Editing a minibinder against a cyclic nucleotide-binding domain

The surface this binder covers is a largely hydrophobic patch of helices and strands, bordered by arginines. It belongs to a cyclic nucleotide-binding domain-containing protein from an Acidobacteriota bacterium. All structures and binding outcomes here are computed predictions, with no measurements behind them.

Target sequence: MDVNHRSRRKLKFKKGEVLIEQGKQLDLVYILASGKVNVTASGRFLAQVGPGQVCGEMAFLESGLASATATAEENVEAYALQWKQLIDLVELFPHLASRFYRSVAINLSRRLREQIARKQSGA

Starting binder sequence: MSEEEREAEEIIEELIEFIAKNEGGTEQASTAYKIAMFLALEYGNEELKERAEDAYDDYEERAQ

Predicted complex (target, then binder):
Amino acid sequence: MDVNHRSRRKLKFKKGEVLIEQGKQLDLVYILASGKVNVTASGRFLAQVGPGQVCGEMAFLESGLASATATAEENVEAYALQWKQLIDLVELFPHLASRFYRSVAINLSRRLREQIARKQSGA
Amino acid sequence: MSEEEREAEEIIEELIEFIAKNEGGTEQASTAYKIAMFLALEYGNEELKERAEDAYDDYEERAQ
């Protein structure tokens, strides 16, 4: 399917298409350019991510299987970065590594705060 | 402009220069472009977004 063609500058996903499937080996990080993606684990909503945010970063950081499913909520455009290509570039630009990992950490912190807020406001 | 945004803009400009001078392979230029787009999108900086797009388009034309 063309939406998964890794040589394109942007990949496109239609509403309902899965970017990342929980439990699968993942070698990509997705950077969202437009649209929104829902992140769920075992049927439980965890977060919604949008432009300027990433998904797939936890599998990258922990070198493991995808811990959650990422599904397009609407039409989504995203860049796919292979972990190898990312690592190779950050080794050339050490100051870039700190900035990239800081942005990932902010994304994760935002997700944690959203989870805490949902529990505190419970149904 | 925040200090974090200014730092991001400096890095985006370095990546744009890397793309313009790239002597490596297409993968390095493509990766630099995608990271520049990530940072530009994080702060909603349309000017730097367009400059990164232009730099990569120029690179692709040269790399033919």
């Amino acid at each position: 399917m063309d939406v998964n063609h890794r040589s394109r500058r942007k990949l496109k996903f239609k509403k309902g298409e899965v970017l990342i499937e929980q439990g699968k080996q993942l070698d990509l990080v997705y950077i969202l350019a437009s649209g929104k993606v829902n992140v769920t684990a075992s049927g439980r909503f965890l977060a919604q991510v949008g432009p300027g945010q990433v998904c797939g970063e936890m599998a990258f950081l922990e070198s493991g299987l995808a811990s959650a499913t990422a599904t397009a909520e609407e039409n989504v455009e995203a860049y796919a970065l292979q972990w190898k290509q990312l690592i190779d570039l950050v080794e050339l630009f050490p100051h870039l590594a700190s900035r990239f990992y800081r942005s990932v950490a902010i994304n994760l912190s935002r997700r944690l705060r959203e989870q805490i807020a949902r529990k505190q406001s419970g149904a | 402009m925040s200090e974090e945004e200014r730092e991001a803009e400096e890095i985006i400009e370095e990546l744009i220069e890397f793309i313009a001078k790239n002597e490596g392979g297409t993968e390095q230029a493509s990766t630099a472009y995608k990271i520049a787009m990530f940072l530009a999108l994080e702060y909603g900086n349309e000017e730097l977004k367009e400059r990164a797009e232009d730099a990569y388009d120029d690179y692709e034309e040269r790399a033919q």

The binder has 64 residues in three helices. Helix 1 lies against target L89, F93, H95, L96 and R99, helix 2 crosses the middle of the patch, and helix 3 meets target R9. Each trial edits the best design so far, called the current lead, and is compared with it.

Trial 1 makes F18M, L41F and E42N. In helix 1, F18 rests on target L89 and F93. In helix 2, L41 touches target A33, while E42 forms a salt bridge with target R99 and a hydrogen bond to target S103. When you put these edits into the binder, predicted affinity falls sharply. No reliable pose emerges, so crowding near target A33 and lost polar contacts are only possible causes.

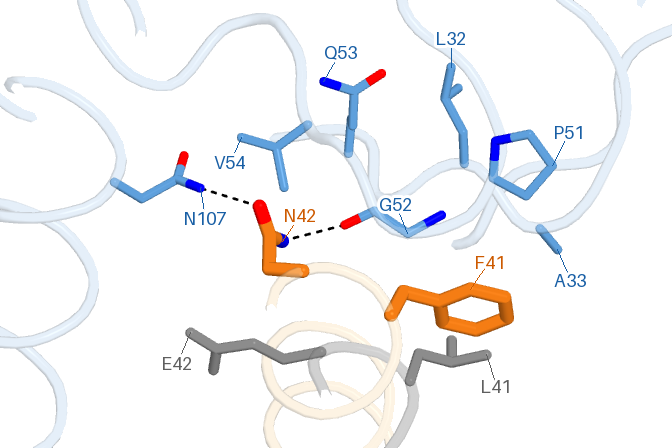
E42N and L41F near target A33, G52, V54 and N107, with old side chains gray, new ones orange and target residues blue. Throughout, dashed lines are the polar contacts of just the one model drawn; some don't hold up in repeat predictions, and the text doesn't count them.

Trial 2 pairs F18L, at the ring against target L89 and F93, with E53W, at a helix 3 glutamate that grazes target R9. If you make these edits, predicted binding goes far down, and the binder's placement becomes uncertain. Both trials that replace F18 fare badly, which suggests that its ring matters, though neither isolates it.

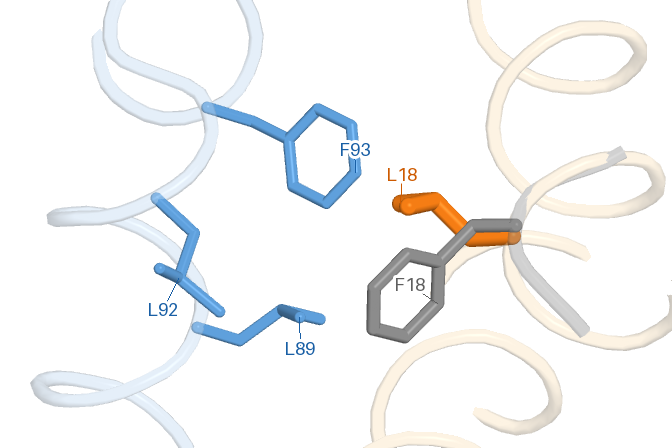
F18L, laid onto the earlier design's pose, beside target L89, L92 and F93.

Trial 3 combines Y33S, E42M and E53R. Y33, in helix 2, lies against target R9 and Y79 and hydrogen-bonds to the latter; the two glutamates sit by target R99 and R9. Carrying these edits, the binder is expected to attach less firmly. It has no dependable pose, but a more positive surface plausibly suits the target's arginines poorly.

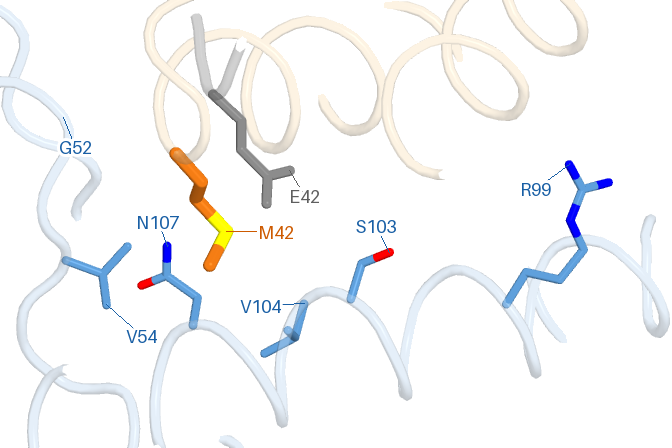
E42M among target V54, R99, S103 and N107.

Trial 4 is Y56F, which removes the hydroxyl from a helix 3 ring lying against target R9. Owing to this edit, the modelled complex strengthens, and Y56F enters the current lead. F56 still leans on target R9, so the ring appears sufficient, but the contacts do not explain the gain.

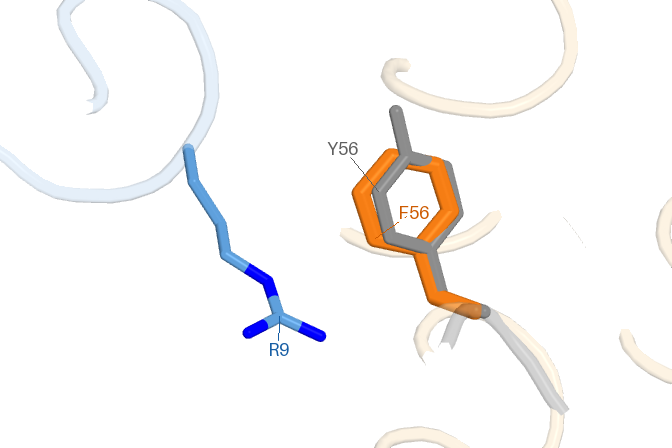
Y56F beside target R9.

Trial 5, Q28N, shortens a helix 2 side chain that brushes target L89 and L92. According to the structural model, the edit decreases binding. N28 keeps those light contacts, but binder I35 loses its contact with target L86, perhaps because the helix sits a little differently.

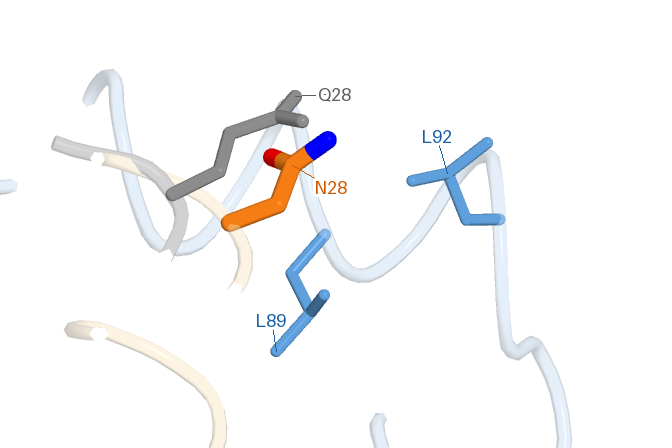
Q28N near target L89 and L92.

Trial 6 makes K34D and M37W in helix 2. K34 lies along target Y79 and L81 and hydrogen-bonds to the backbone of target A80; M37 also touches target Y79. With these edits, the binder is predicted to rank far below the current lead, with no trustworthy pose. Aspartate is short and cannot donate lysine's hydrogen bond, and tryptophan may be too bulky.

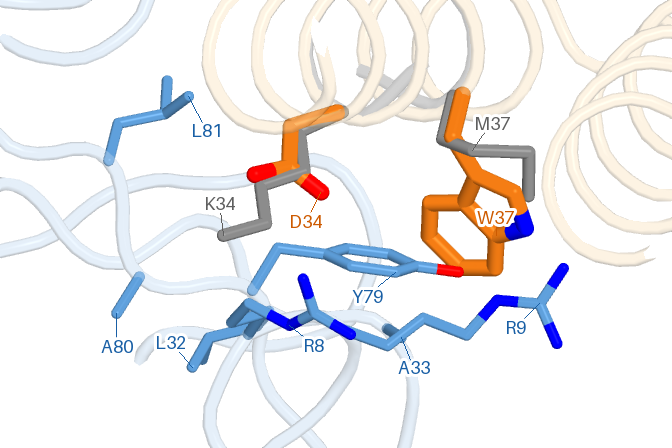
K34D and M37W, laid onto the earlier design's pose, near target Y79, A80 and L81.

Trial 7 brings L15R, Q28H and L39I. L15, in helix 1, touches target F93. Q28 skims target L89 and L92, and L39, in helix 2, just reaches target L96, R99 and S103. When you put in these edits, computed affinity drops steeply and the pose is unresolved. Placing a charged arginine against a hydrophobic surface is a likely cost, though the other edits may contribute.

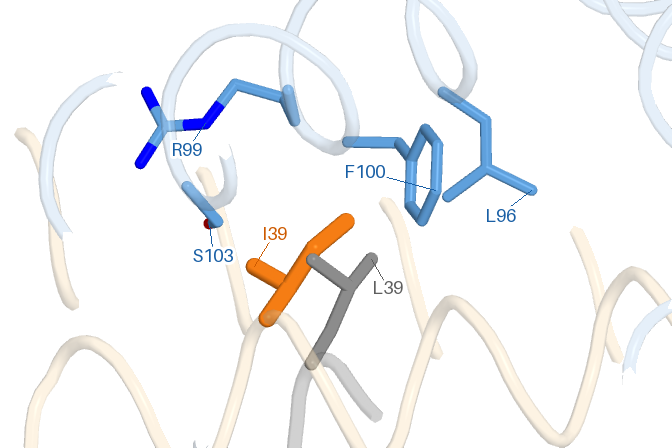
L39I near target L96, R99, F100 and S103.

Trial 8, I35V, trims a helix 2 residue nestled against target L81, L86 and L96. If you make this edit, predicted binding stays about the same, and the current lead keeps I35. V35 touches target L81, L89 and L96, and binder A32 now meets target L89, so local repacking probably offsets the missing carbon.

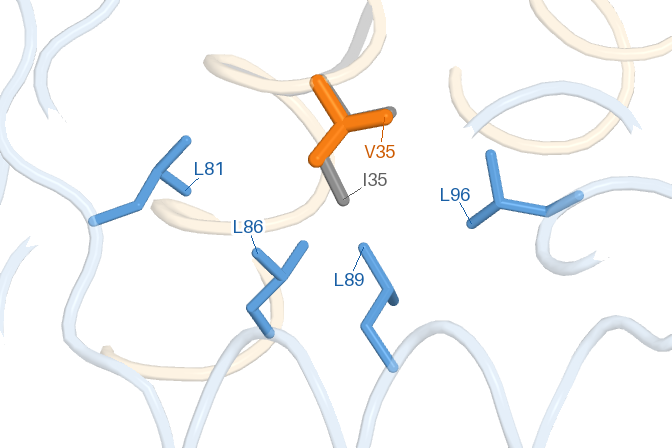
I35V among target L81, L86, L89 and L96.

Trial 9 makes E27L and L41V, toward opposite ends of helix 2. E27 touches and hydrogen-bonds to target Q85, and L41 covers target A33. Carrying both edits, the binder is predicted to attach far less firmly, and it cannot be placed reliably. Leucine's side chain cannot hydrogen-bond, and valine may fall short of target A33; either could matter.

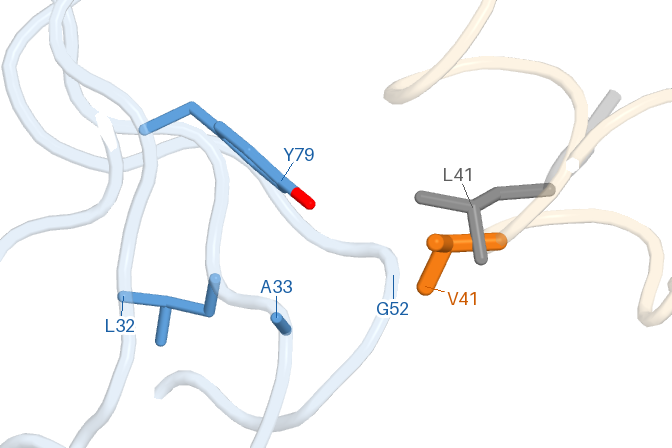
L41V near target L32, A33, G52 and Y79.

Trial 10, Y33E, replaces the tyrosine that contacts target R9 and Y79. Owing to this edit, the predicted complex weakens. E33 forms a salt bridge with target R9, and binder E53 and D54 gain bridges to target R6, but position 33 no longer engages target Y79. The added charge pairs apparently cannot repay the lost ring packing and hydrogen bond.

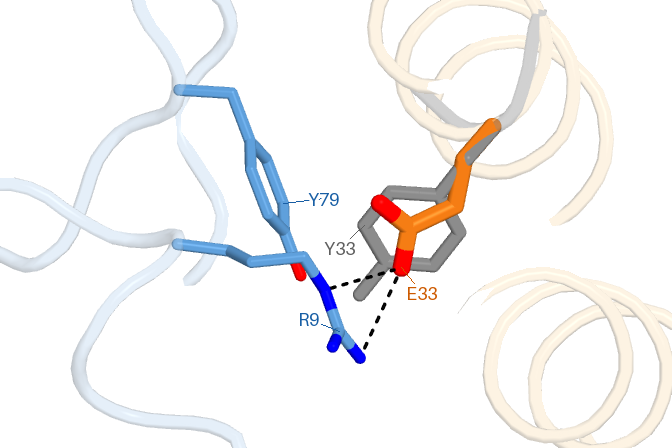
Y33E beside target R9 and Y79.

Trial 11, A32L, enlarges a helix 2 residue that scarcely reaches target L89. According to the structural model, the edit leaves binding roughly unaffected, and it is not kept. Binder L32 and Q28 now touch target F93, while contacts with target H95, L92 and Q85 are lost elsewhere. The gains and losses seem to cancel.

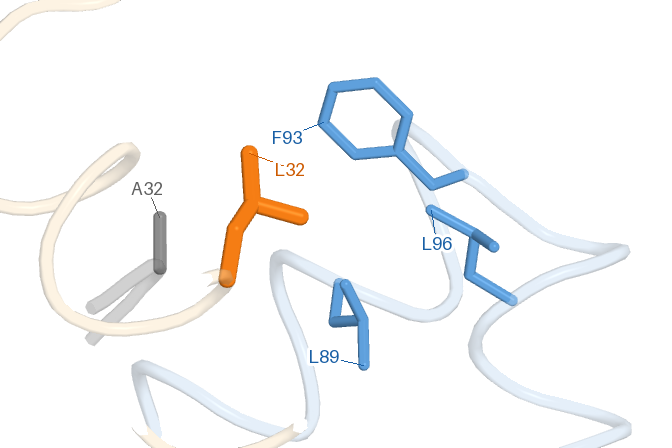
A32L near target L89, F93 and L96.

Trial 12 reverses two charges with K34D and E42R. K34 bonds to the backbone of target A80, and E42 sits by target R99 and S103. With these edits, the binder is expected to rank far below the current lead, and no convincing pose appears. K34D again accompanies a large loss, although repulsion between binder R42 and target R99 could also be responsible.

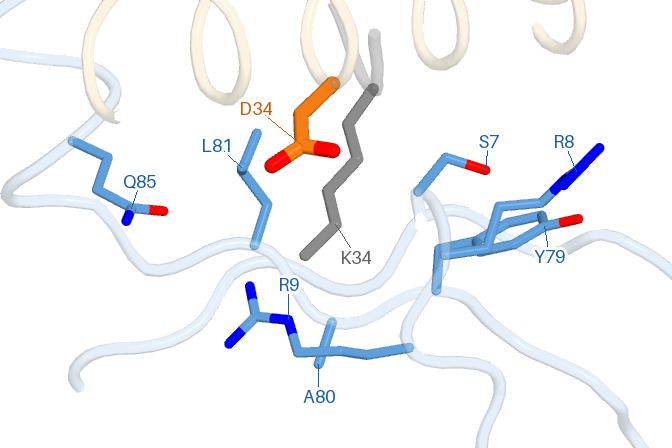
K34D near target R9, Y79, A80 and L81.

Trial 13, E4I, changes a glutamate early in helix 1 that forms a salt bridge with target R102. When you put this edit into the binder, predicted affinity falls. I4 touches target I106 instead, and binder E7 and E42 gain bridges to target R102 and R110. However, binder I11, F18 and I35 lose packing against target H95, L92 and L96 respectively, which may outweigh those gains.

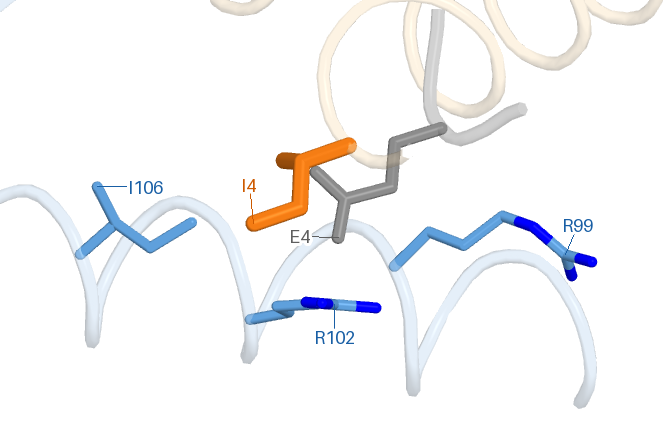
E4I near target R99, R102 and I106.

Trial 14 pairs T26Q, at a helix 2 residue glancing off target R8, with Y33Q, at the ring against target R9 and Y79. If you make these edits, computed binding goes down steeply and the pose becomes uncertain. Loss of the ring is the likelier cause, given the result for Y33E alone.

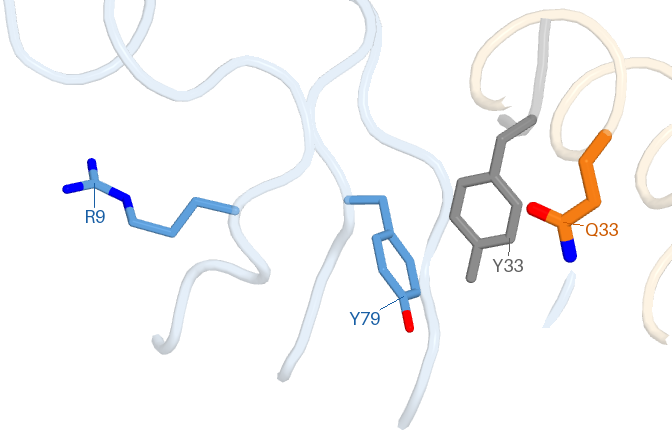
Y33Q beside target R9 and Y79.

Trial 15 swaps neighbours in helix 2 with F38L and L39F. F38 sits against target I31, V54, F100 and S103, while L39 only skims target L96, R99 and S103. Carrying the swap, the binder is predicted to attach far more firmly, and both edits join the current lead. L38 fits against target I31, G52, V54 and F100, and F39 presses on target L96, R99 and F100. Binder E7 and E50 also gain salt bridges to target R102 and R6. Moving the ring probably fills a loosely packed spot while leucine keeps the old site occupied, but neither edit can be credited alone.

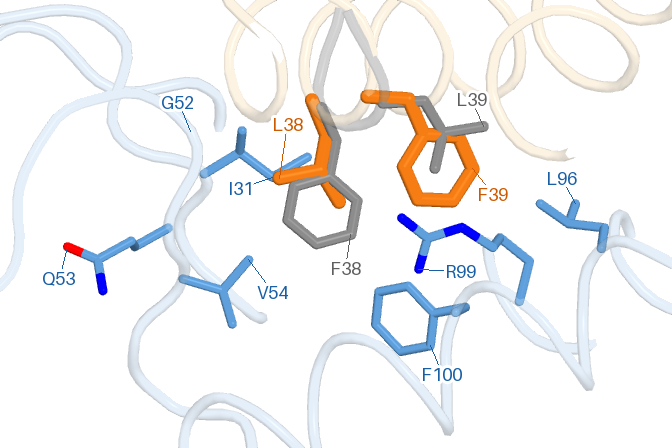
F38L and L39F among target I31, V54, L96, R99 and F100.

Trial 16 makes Y33M, K34V and F39Y. Y33 and K34 both lie on target Y79, hydrogen-bonding to it and to the backbone of target A80 respectively, and F39 contacts target L96, R99 and F100. Owing to these edits, the modelled complex weakens greatly and lacks a reliable pose. Neither methionine nor valine is suited to making those bonds, and the added hydroxyl may be costly to bury.

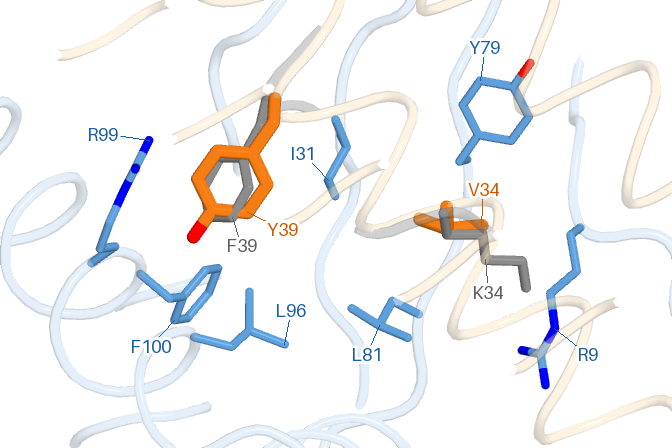
F39Y and K34V near target Y79, L81, L96, R99 and F100.

Trial 17 combines I11T, E27T and L38Q. I11, in helix 1, touches target H95 and R99, E27 rests on target Q85, and L38 contacts target I31, G52, V54 and F100. According to the structural model, these edits increase binding, and all three enter the current lead. T11 hydrogen-bonds to target R99, and T27 stays on target Q85. Q38 still touches target I31 and hydrogen-bonds to target S103 and the backbone of target G52. Binder E10 gains a salt bridge to target R99 as binder Y43 loses its bond there, and F39 leaves target L96. The polar side chains probably pay their way by finding partners, though their shares cannot be separated.

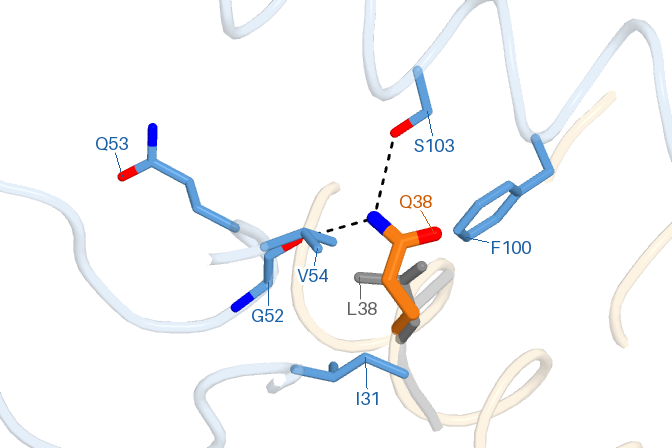
L38Q among target I31, G52, V54, F100 and S103.

Trial 18 makes Y33F and Q38F. Y33 hydrogen-bonds to target Y79, and Q38 to target G52 and S103. With these edits, the binder is predicted to rank far below the current lead. F33 retains only packing against target Y79, and F38 touches target I31, V54, F100 and S103 without hydrogen bonds. The lost bonds may explain the drop, as may a poor fit of adjacent rings at binder positions 38 and 39.

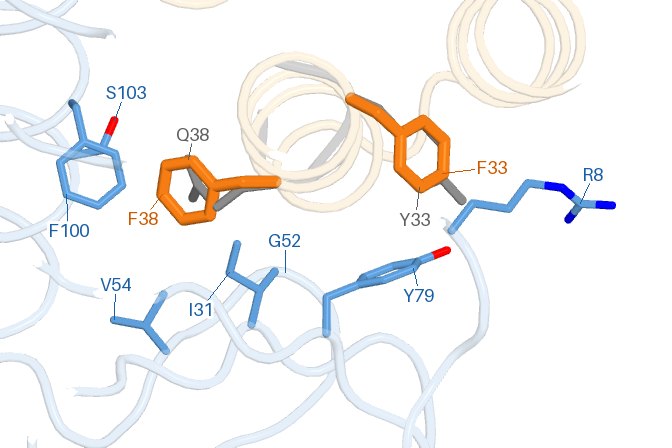
Q38F and Y33F near target I31, G52, Y79, F100 and S103.

The best design overall comes from trial 17 and carries I11T, E27T, F38Q, L39F and Y56F relative to the start. It is predicted to bind far better than the starting binder, with a confidently modelled interface.

Final binder sequence: MSEEEREAEETIEELIEFIAKNEGGTTQASTAYKIAMQFALEYGNEELKERAEDAFDDYEERAQ

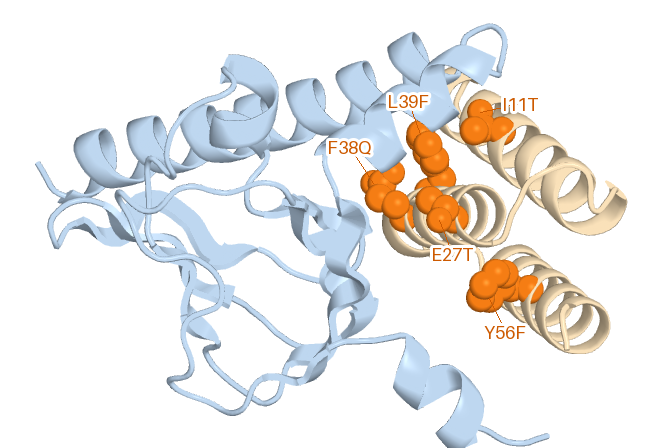
The whole final complex, with the target pale blue, the binder pale orange and side chains that differ from the start as orange spheres.

Against this target, the predictions favor an interface carried by binder helix 2. They favor tyrosine at 33 and lysine at 34 for target Y79 and A80, and a branched hydrophobic residue at 35. Phenylalanine at 39 does well beside leucine at 38, or beside a glutamine that can bond to target G52 and S103. On the flanks, binder L15 and F18 cover the hydrophobic surface around target F93, phenylalanine at 56 rests on target R9, and acidic residues meet target R6, R9, R99 and R102.

The predictions disfavor trading the ring at binder position 33 for a charge, shortening Q28 to asparagine and replacing E4 with isoleucine. Combinations that replace binder F18, K34, L41 or E42 also fare poorly, although none of those positions is tested alone. Extra salt bridges at the rim appear to be a poor exchange for packing and hydrogen bonds near the centre.